# Mutating a minibinder against an Lrp/AsnC ligand binding domain

An exposed β-strand presents backbone groups that need hydrogen-bond partners, flanked by side chains that may be greasy or charged. A binder has to satisfy them together while displacing water. That was the problem at this site on the Lrp/AsnC ligand binding domain-containing protein from Yoonia sp.

Target sequence: MQCVFISIRCRPGTAYDVADAIALREIHSELYSISGEYDLLVKMYIPEGEDVGKYINANLLDVPGIERTLTTLTFKAF

Starting binder, 82 residues: SLLEILKFIAKERGNPKVQGVADLEKKKYQVYVYDIKEPEKVKYLAEFNDYDEMMNFMLDIVKKSKSYETFKKTVEELLKNQ

Predicted structure:
């Protein structure tokens, strides 16, 4: 199971709506409002056997209001 | 001492990081690299037509990098082709 962290920059005024949409989809392990260049931080586990890029694209990136993402892959959990 | 040896090894290792940035407004999907020792020197590595291609590239690097040494070598080879 692949763990990924995705920082999300939202269109001005949409961050709460985006966060609500993500929460309703129940695709995240953790979801935070963050300070800095990005508005939200999502921790996701990608199910075994799924194509990671297609899974994220289909389940996260079509949420209205997302302008930009920064994806960080992980090698190992400790 | 063992502690001094371990500190020397840690100091000599670079620690390259690879990140994927997707701009959904401009439909730009780019991979960047930086070294943890020089985090301000972010370098462009590659650009893709969609998110899936960007992620496959990043995953391929991670899969080929079953050790830190092979990851570092892979990133260095990719930067050489810039």
């Amino acid at each position: 199971m692949q763990c990924v962290f995705i920082s999300i920059r939202c269109r001005p005024g949409t961050a709460y709506d985006v966060a609500d949409a993500i929460a309703l989809r129940e695709i995240h392990s953790e979801l935070y409002s963050i300070s800095g260049e990005y508005d939200l931080l999502v921790k996701m586990y990608i199910p075994e056997g799924e194509d990671v890029g297609k899974y994220i694209n289909a389940n996260l990136l079509d949420v209205p209001g997302i302008e930009r993402t920064l994806t960080t892959l992980t090698f190992k959990a400790f | 001492s063992l502690l001094e040896i371990l500190k020397f090894i840690a100091k000599e290792r670079g620690n390259p990081k690879v990140q994927g940035v997707a701009d959904l407004e401009k439909k730009k999907y780019q991979v960047y690299v930086y070294d943890i020792k020089e985090p301000e020197k972010v370098k462009y590595l590659a650009e893709f037509n969609d998110y899936d291609e960007m992620m496959n590239f990043m995953l391929d690097i991670v899969k080929k990098s079953k050790s830190y040494e092979t990851f570092k070598k892979t990133v260095e080879e990719l930067l050489k082709n810039q």

All structures and binding effects here were model predictions, and experiments might show something different.

Initially, the binder's first strand paired with target residues Thr69 and Thr71, while its second helix lay against the target's helix and strand. A script chose the mutations, applying each set to the incumbent, the best design so far.

## 1. A22L, L24F, M55P

Predicted affinity with A22L, L24F and M55P fell far below that of the starting design, which stayed the incumbent. Binder Ala22 had paired with target Thr69, Leu24 had nestled against target Leu61, Ile66 and Glu67, and Met55 had covered target Gly53 and Thr71. No reliable complex emerged. Proline may have distorted the second helix, though either enlarged side chain could also have interfered.

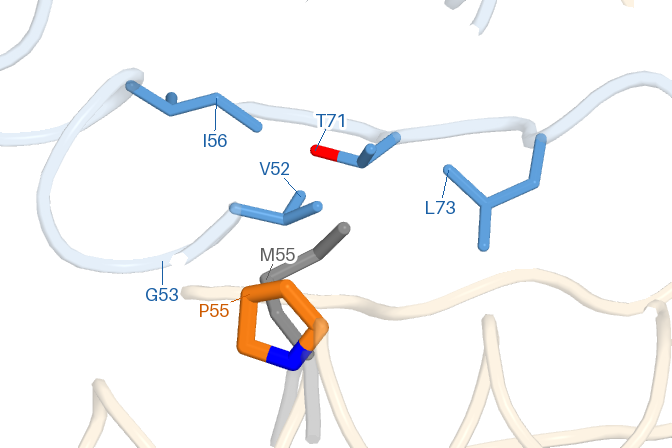
M55P, with the old side chain gray, the new one orange, and target Val52, Gly53, Ile56, Thr71 and Leu73 blue. Throughout, dashed lines are the polar contacts of just the one model drawn; some don't hold up in repeat predictions, and the text doesn't count them.

## 2. V21G, K26E, D52N

With V21G, K26E and D52N, modelled binding held about steady, and the incumbent was kept. On the binder's strand, Gly21 gave up valine's packing against target Arg68 and Leu70. Helical Asn52 added a hydrogen bond to the backbone of target Lys54, while binder loop position 26 had no lasting contact either way. Loss and gain may have cancelled.

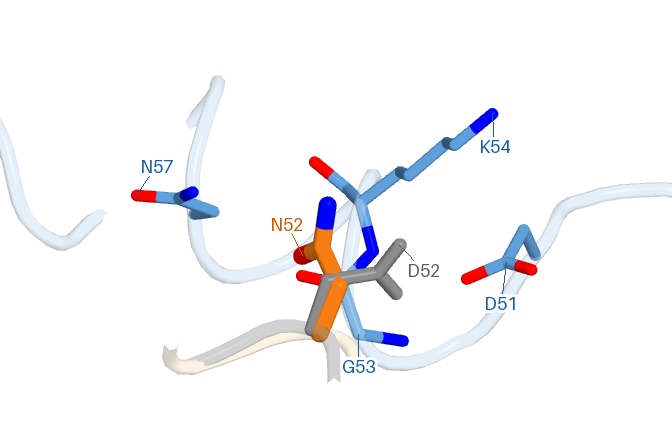
D52N beside target Asp51, Gly53, Lys54 and Asn57.

## 3. G20H, L24E

After G20H and L24E, the complex was expected to form far less readily, so both were discarded. Binder Gly20 had made a backbone hydrogen bond with target Thr71, but the variant could not be placed with confidence. Histidine may have crowded the paired strands, and glutamate would have brought charge to the target's nonpolar Leu61 and Ile66.

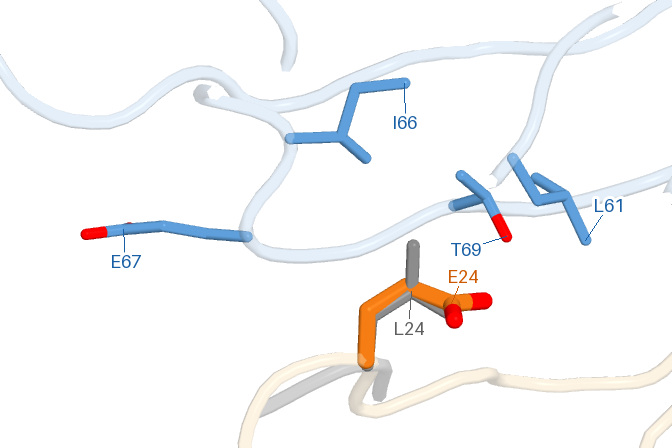
L24E near target Leu61, Ile66, Glu67 and Thr69.

## 4. L24R, M55I, F71L

Computed affinity declined with L24R, M55I and F71L, leaving the incumbent in place. All replaced nonpolar contacts, including that of binder Phe71, in the third helix, with target Phe75. No trustworthy arrangement was found, so a mismatch between arginine and the target's Leu61 patch remained only a possible cause.

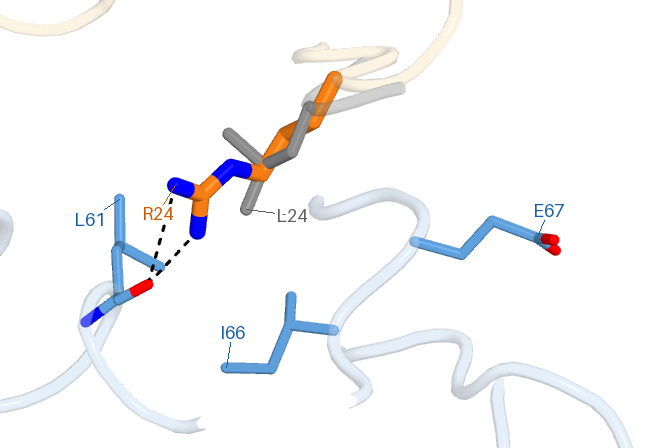
L24R with target Leu61, Ile66 and Glu67.

## 5. V21D, D52N

With V21D and D52N, predicted binding improved, and this variant became the incumbent. Binder Asp21 formed a salt bridge with target Arg68 and still rested on target Leu70. Binder Asn52 again bonded to the backbone of target Lys54, although binder Tyr51 lost its hydrogen bond to target Thr71. Since D52N had also appeared in the neutral second variant, the new charge pair seemed the likelier contributor, but neither mutation was tested alone.

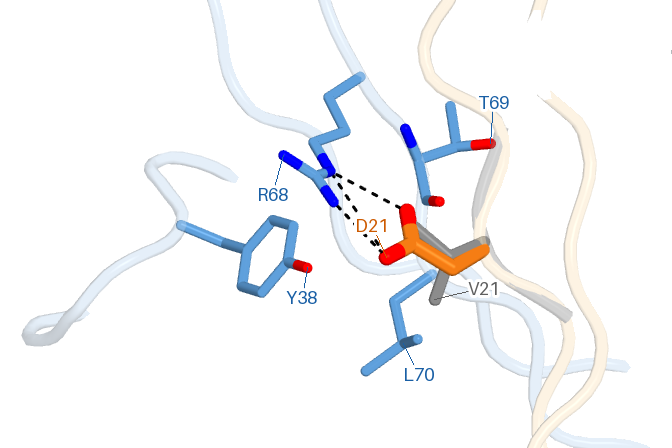
V21D among target Tyr38, Arg68, Thr69 and Leu70.

## 6. A22N, N52Q

Given A22N and N52Q, the complex was predicted to form less readily, and neither was kept. Binder Asn22 retained the strand pairing and added a hydrogen bond to target Thr69, while the longer Gln52 lost the bond to target Lys54's backbone. That loss, or the cost of burying an amide at binder position 22, may have outweighed the gains, which included binder Tyr51's restored bond to target Thr71.

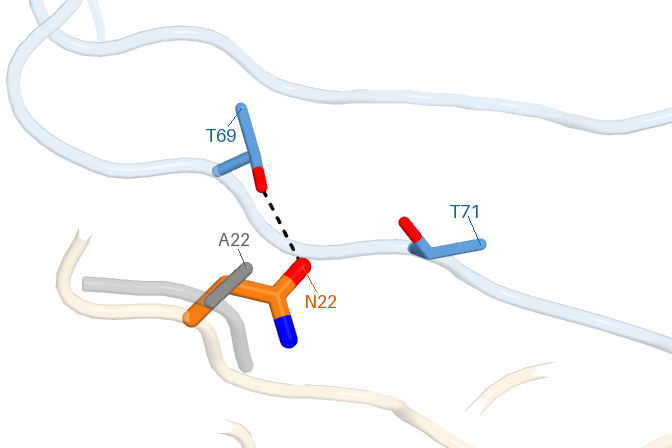
A22N next to target Thr69 and Thr71.

## 7. Q19Y, D23Q, L24Y

Modelled affinity dropped with Q19Y, D23Q and L24Y, so the incumbent stood. Binder Tyr19 touched target Thr72 without glutamine's hydrogen bond, and neutral Gln23 gave up the salt bridge to target Arg68. Binder Tyr24 reached further, bonding to target Thr69, but lost its backbone bond to target Glu67. Broader packing apparently did not replace these polar links.

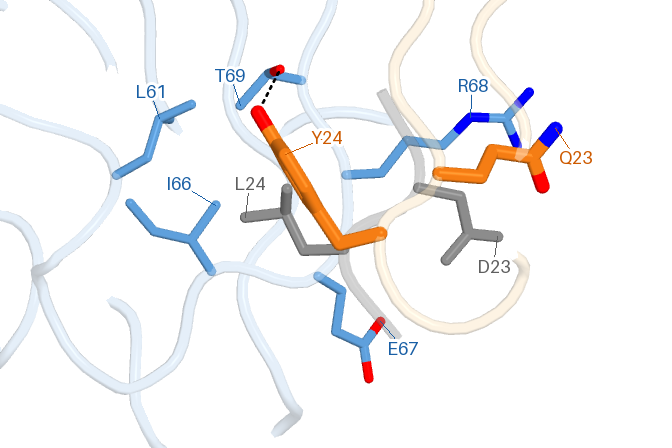
L24Y and D23Q with target Leu61, Ile66, Glu67, Arg68 and Thr69.

## 8. L2N, R13N, P39I

With L2N, R13N and P39I, computed binding improved greatly, and all were carried forward. In a binder loop, Arg13 had made no stable contact, whereas Asn13 lay against target Phe5, hydrogen-bonded to target Lys43 and made a backbone hydrogen bond to target Thr74. The binder's first helix also gained contacts, Ile5 with target Leu41 and Phe8 with target Tyr32 and Leu41.

A short neutral amide plausibly suited the neighborhood of a lysine better than arginine did. Binder Asn2 only grazed target Leu70 and Ile39 stayed out of contact, but the individual contributions were not separated.

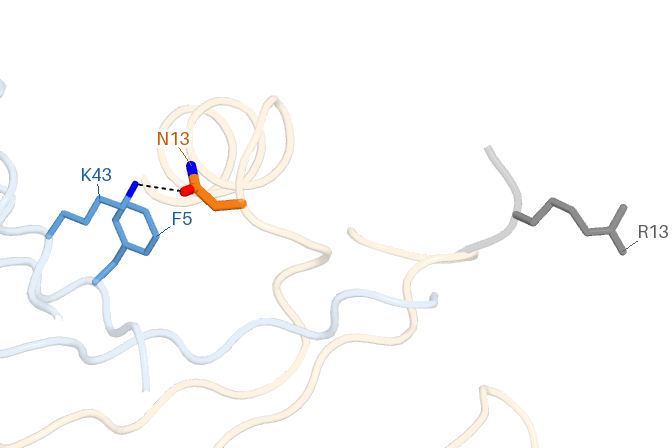
R13N beside target Phe5 and Lys43, with the old binder laid onto the new pose.

## 9. T70D, L78A

After T70D and L78A, the complex was expected to form less readily, and the variant was dropped. Neither position, both in the binder's third helix, had a lasting target contact before or after. Binder Ile5 and Phe8 lost their packing, for reasons the contacts did not explain.

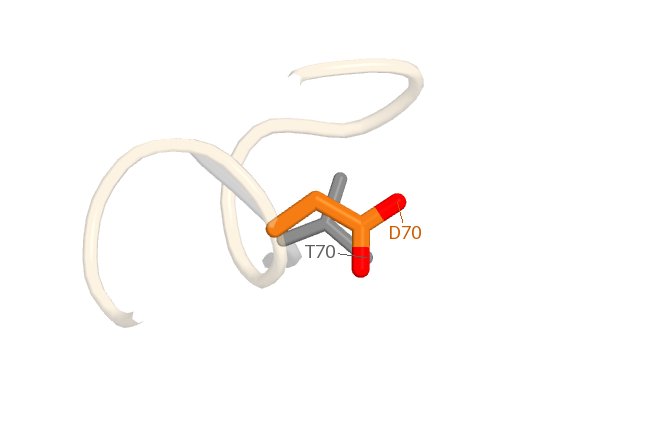
T70D, with no target residue close enough to draw.

## 10. L6A, P16I

Predicted affinity fell sharply with L6A and P16I, which were rejected. Binder Leu6, in the first helix, and Pro16, in the first strand, had only brushed the target around Thr72. Those touches vanished, the binder shifted, and its Phe8 and Ile9 came away from target Tyr32, Leu41 and Phe5. The original residues may have helped position the helix.

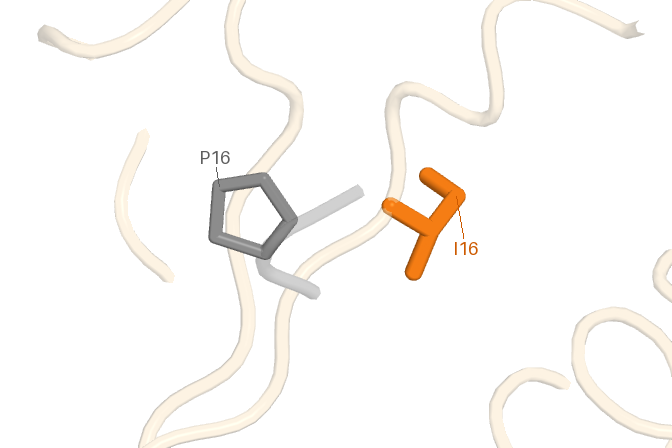
P16I, with the old binder laid onto the new pose and no target residue within drawing range.

## 11. T74V, E76D, L78A

With T74V, E76D and L78A, modelled binding deteriorated, and the incumbent remained. These third-helix positions made no persistent target contact, yet the binder moved and its Ile5 and Phe8 disengaged. L78A was shared with variant 9, suggesting, without proving, that binder Leu78 supported the fold.

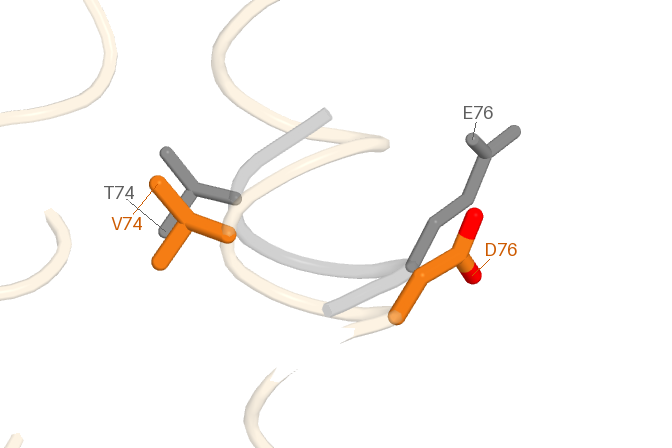
T74V and E76D, with no target residue near enough to show.

## 12. S1R, A22M, Y51L

Given S1R, A22M and Y51L, the complex was predicted to form far less readily, so none was retained. Binder Ser1 had skimmed target Ser35, and Tyr51 had covered target Gly53, Ile56 and Leu61. The variant had no dependable docked structure. Methionine may have crowded the strand pairing, or leucine may have underfilled the ring's place.

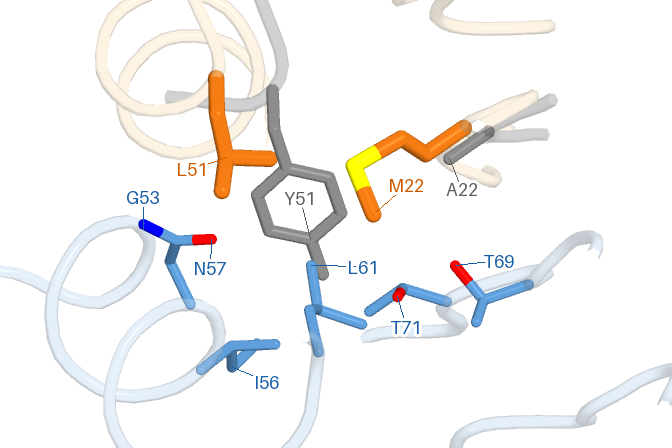
Y51L and A22M with target Gly53, Ile56, Leu61, Thr69 and Thr71.

## 13. E25R, Y68W

Computed affinity declined with E25R and Y68W, and both were set aside. Binder loop residue Glu25 had sat near the like charge of target Glu67, but Arg25 met that residue without forming a salt bridge. Binder Trp68 contacted target Phe75, whereas tyrosine had contacted target Phe78. The binder shifted and lost its Ile5 and Phe8 packing, perhaps outweighing any relief of repulsion.

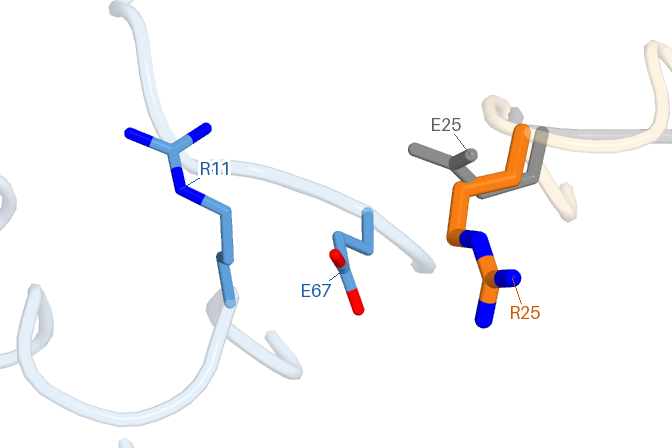
E25R near target Arg11 and Glu67.

## 14. Q19E, Y51W, L59D

With Q19E, Y51W and L59D, predicted binding deteriorated severely, leaving the incumbent unchanged. Binder Trp51 added a hydrogen bond to target Gly53's backbone, but Glu19 lost the bond to target Thr72. Binder Asp59 surrendered leucine's packing against target Gln2, Val52 and Leu73, and binder Ile5 and Phe8 detached. A carboxylate facing that largely nonpolar surface was a plausible liability.

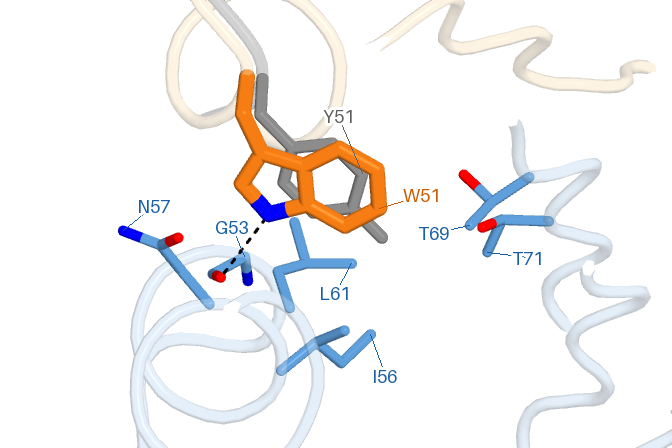
Y51W among target Gly53, Ile56, Asn57 and Leu61.

## 15. D23S, L24I

After D23S and L24I, the complex was expected to form far less readily, and the pair was discarded. Binder Ser23 lost the salt bridge to target Arg68. The β-branched Ile24 kept its backbone bond to target Glu67 but no longer reached target Ile66, and binder Ile5 and Phe8 again let go. Both charge and side-chain shape may have mattered.

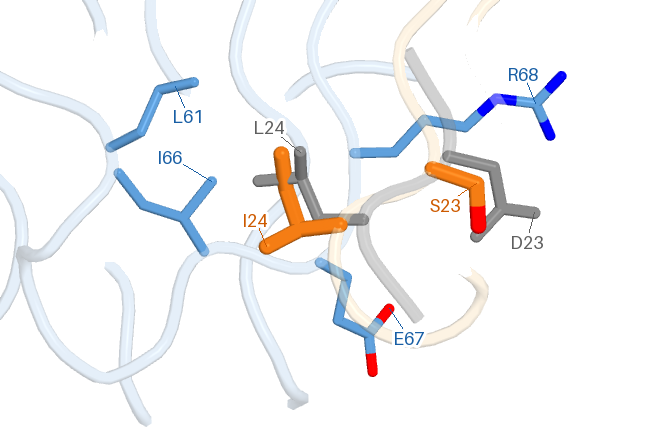
L24I and D23S with target Leu61, Ile66, Glu67 and Arg68.

## 16. S1A, S65K

Modelled affinity decreased with S1A and S65K, so the incumbent stayed. Binder loop residue Ser65 had rested on target Phe75, and neither Lys65 nor Ala1 held a contact. The long charged lysine may have fitted poorly there, although the accompanying loss of binder Ile5 and Phe8 packing had no clear local cause.

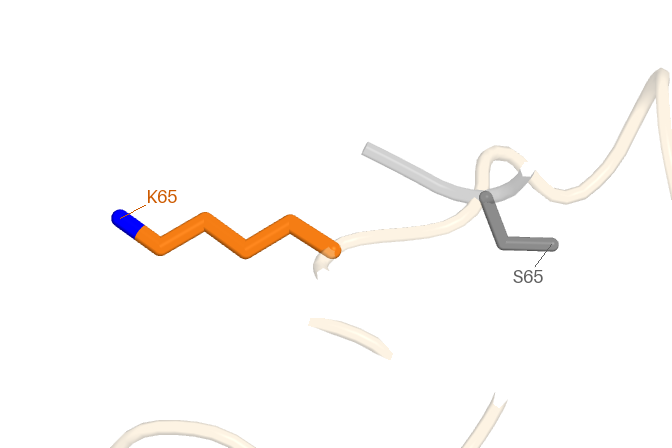
S65K, with the old binder laid onto the new pose and no target residue close enough to appear.

## 17. I5V, D23W

With I5V and D23W, computed binding worsened greatly, and neither was adopted. No credible complex was obtained. Valine shortened the binder side chain that had reached target Leu41, while tryptophan put a bulky neutral ring where aspartate had paired with target Arg68. Either could have contributed.

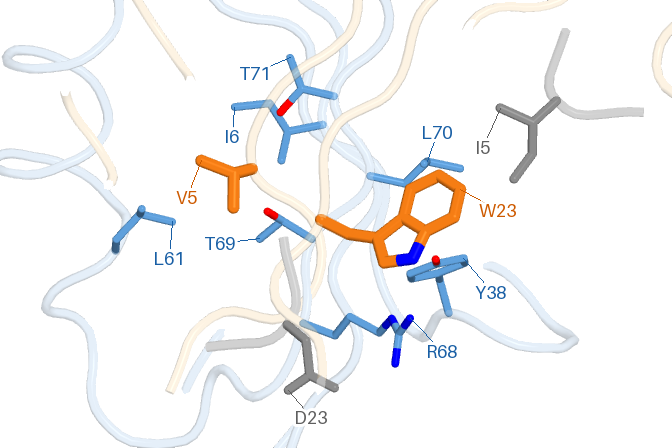
I5V and D23W laid onto the earlier design's pose, near target Tyr38, Arg68, Thr69 and Leu70.

## 18. I5H, L24M, E25P

Given I5H, L24M and E25P, the complex was predicted to form far less readily, and the incumbent was retained. The binder's placement was uncertain. Histidine may have been too polar for target Leu41, while methionine and proline may have reshaped the binder loop that had met target Leu61, Ile66 and Glu67.

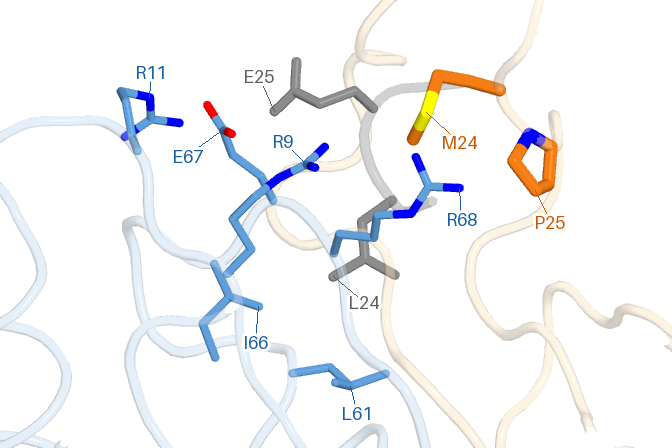
L24M and E25P laid onto the earlier design's pose, near target Leu61, Ile66, Glu67 and Arg68.

## The resulting design

Variant 8 was the best overall. It carried L2N, R13N, V21D, P39I and D52N, and was predicted to bind far better than the start, with a confidently modelled interface.

Final sequence: SNLEILKFIAKENGNPKVQGDADLEKKKYQVYVYDIKEIEKVKYLAEFNDYNEMMNFMLDIVKKSKSYETFKKTVEELLKNQ

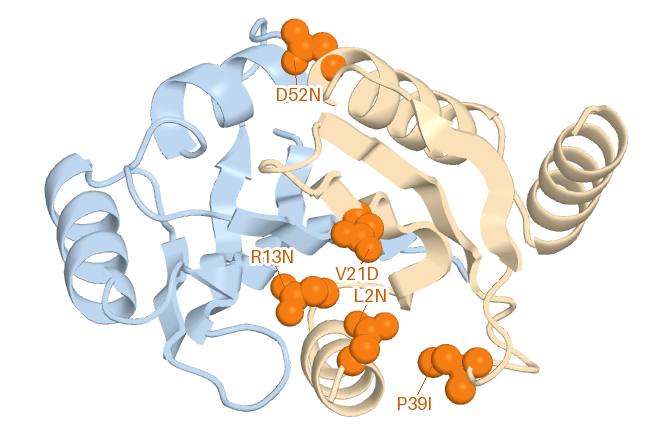
The final complex, with the target pale blue, the binder pale orange, and side chains that differ from the start as orange spheres.

## What this target wanted

The predictions favored a binder strand and adjoining loop paired along the target's backbone from Glu67 to Phe75. Small residues suited binder positions 20 and 22, and aspartates at 21 and 23 complemented target Arg68. Neutral amides at binder positions 13, 19 and 52 supplied hydrogen bonds to target Lys43, Thr72 and Lys54, respectively.

Nonpolar side chains flanked this pairing. Binder Leu24 and Tyr51 met target Leu61, binder Met55, Met58, Leu59 and Val62 covered target Thr71 and Leu73, and binder Tyr68 and Phe71 met target Phe78. Binder Ile5, Phe8 and Ile9 covered the target's Phe5, Tyr32 and Leu41 patch, where packing was easily lost even after distant mutations.

Because mutations came in groups, the cautions remained inferences. The predictions disfavored variants with charge at binder positions 24 or 59, bulk at 20 or 22, proline in the second helix, or replacement of Asp23, Leu24 or the noncontacting Leu78.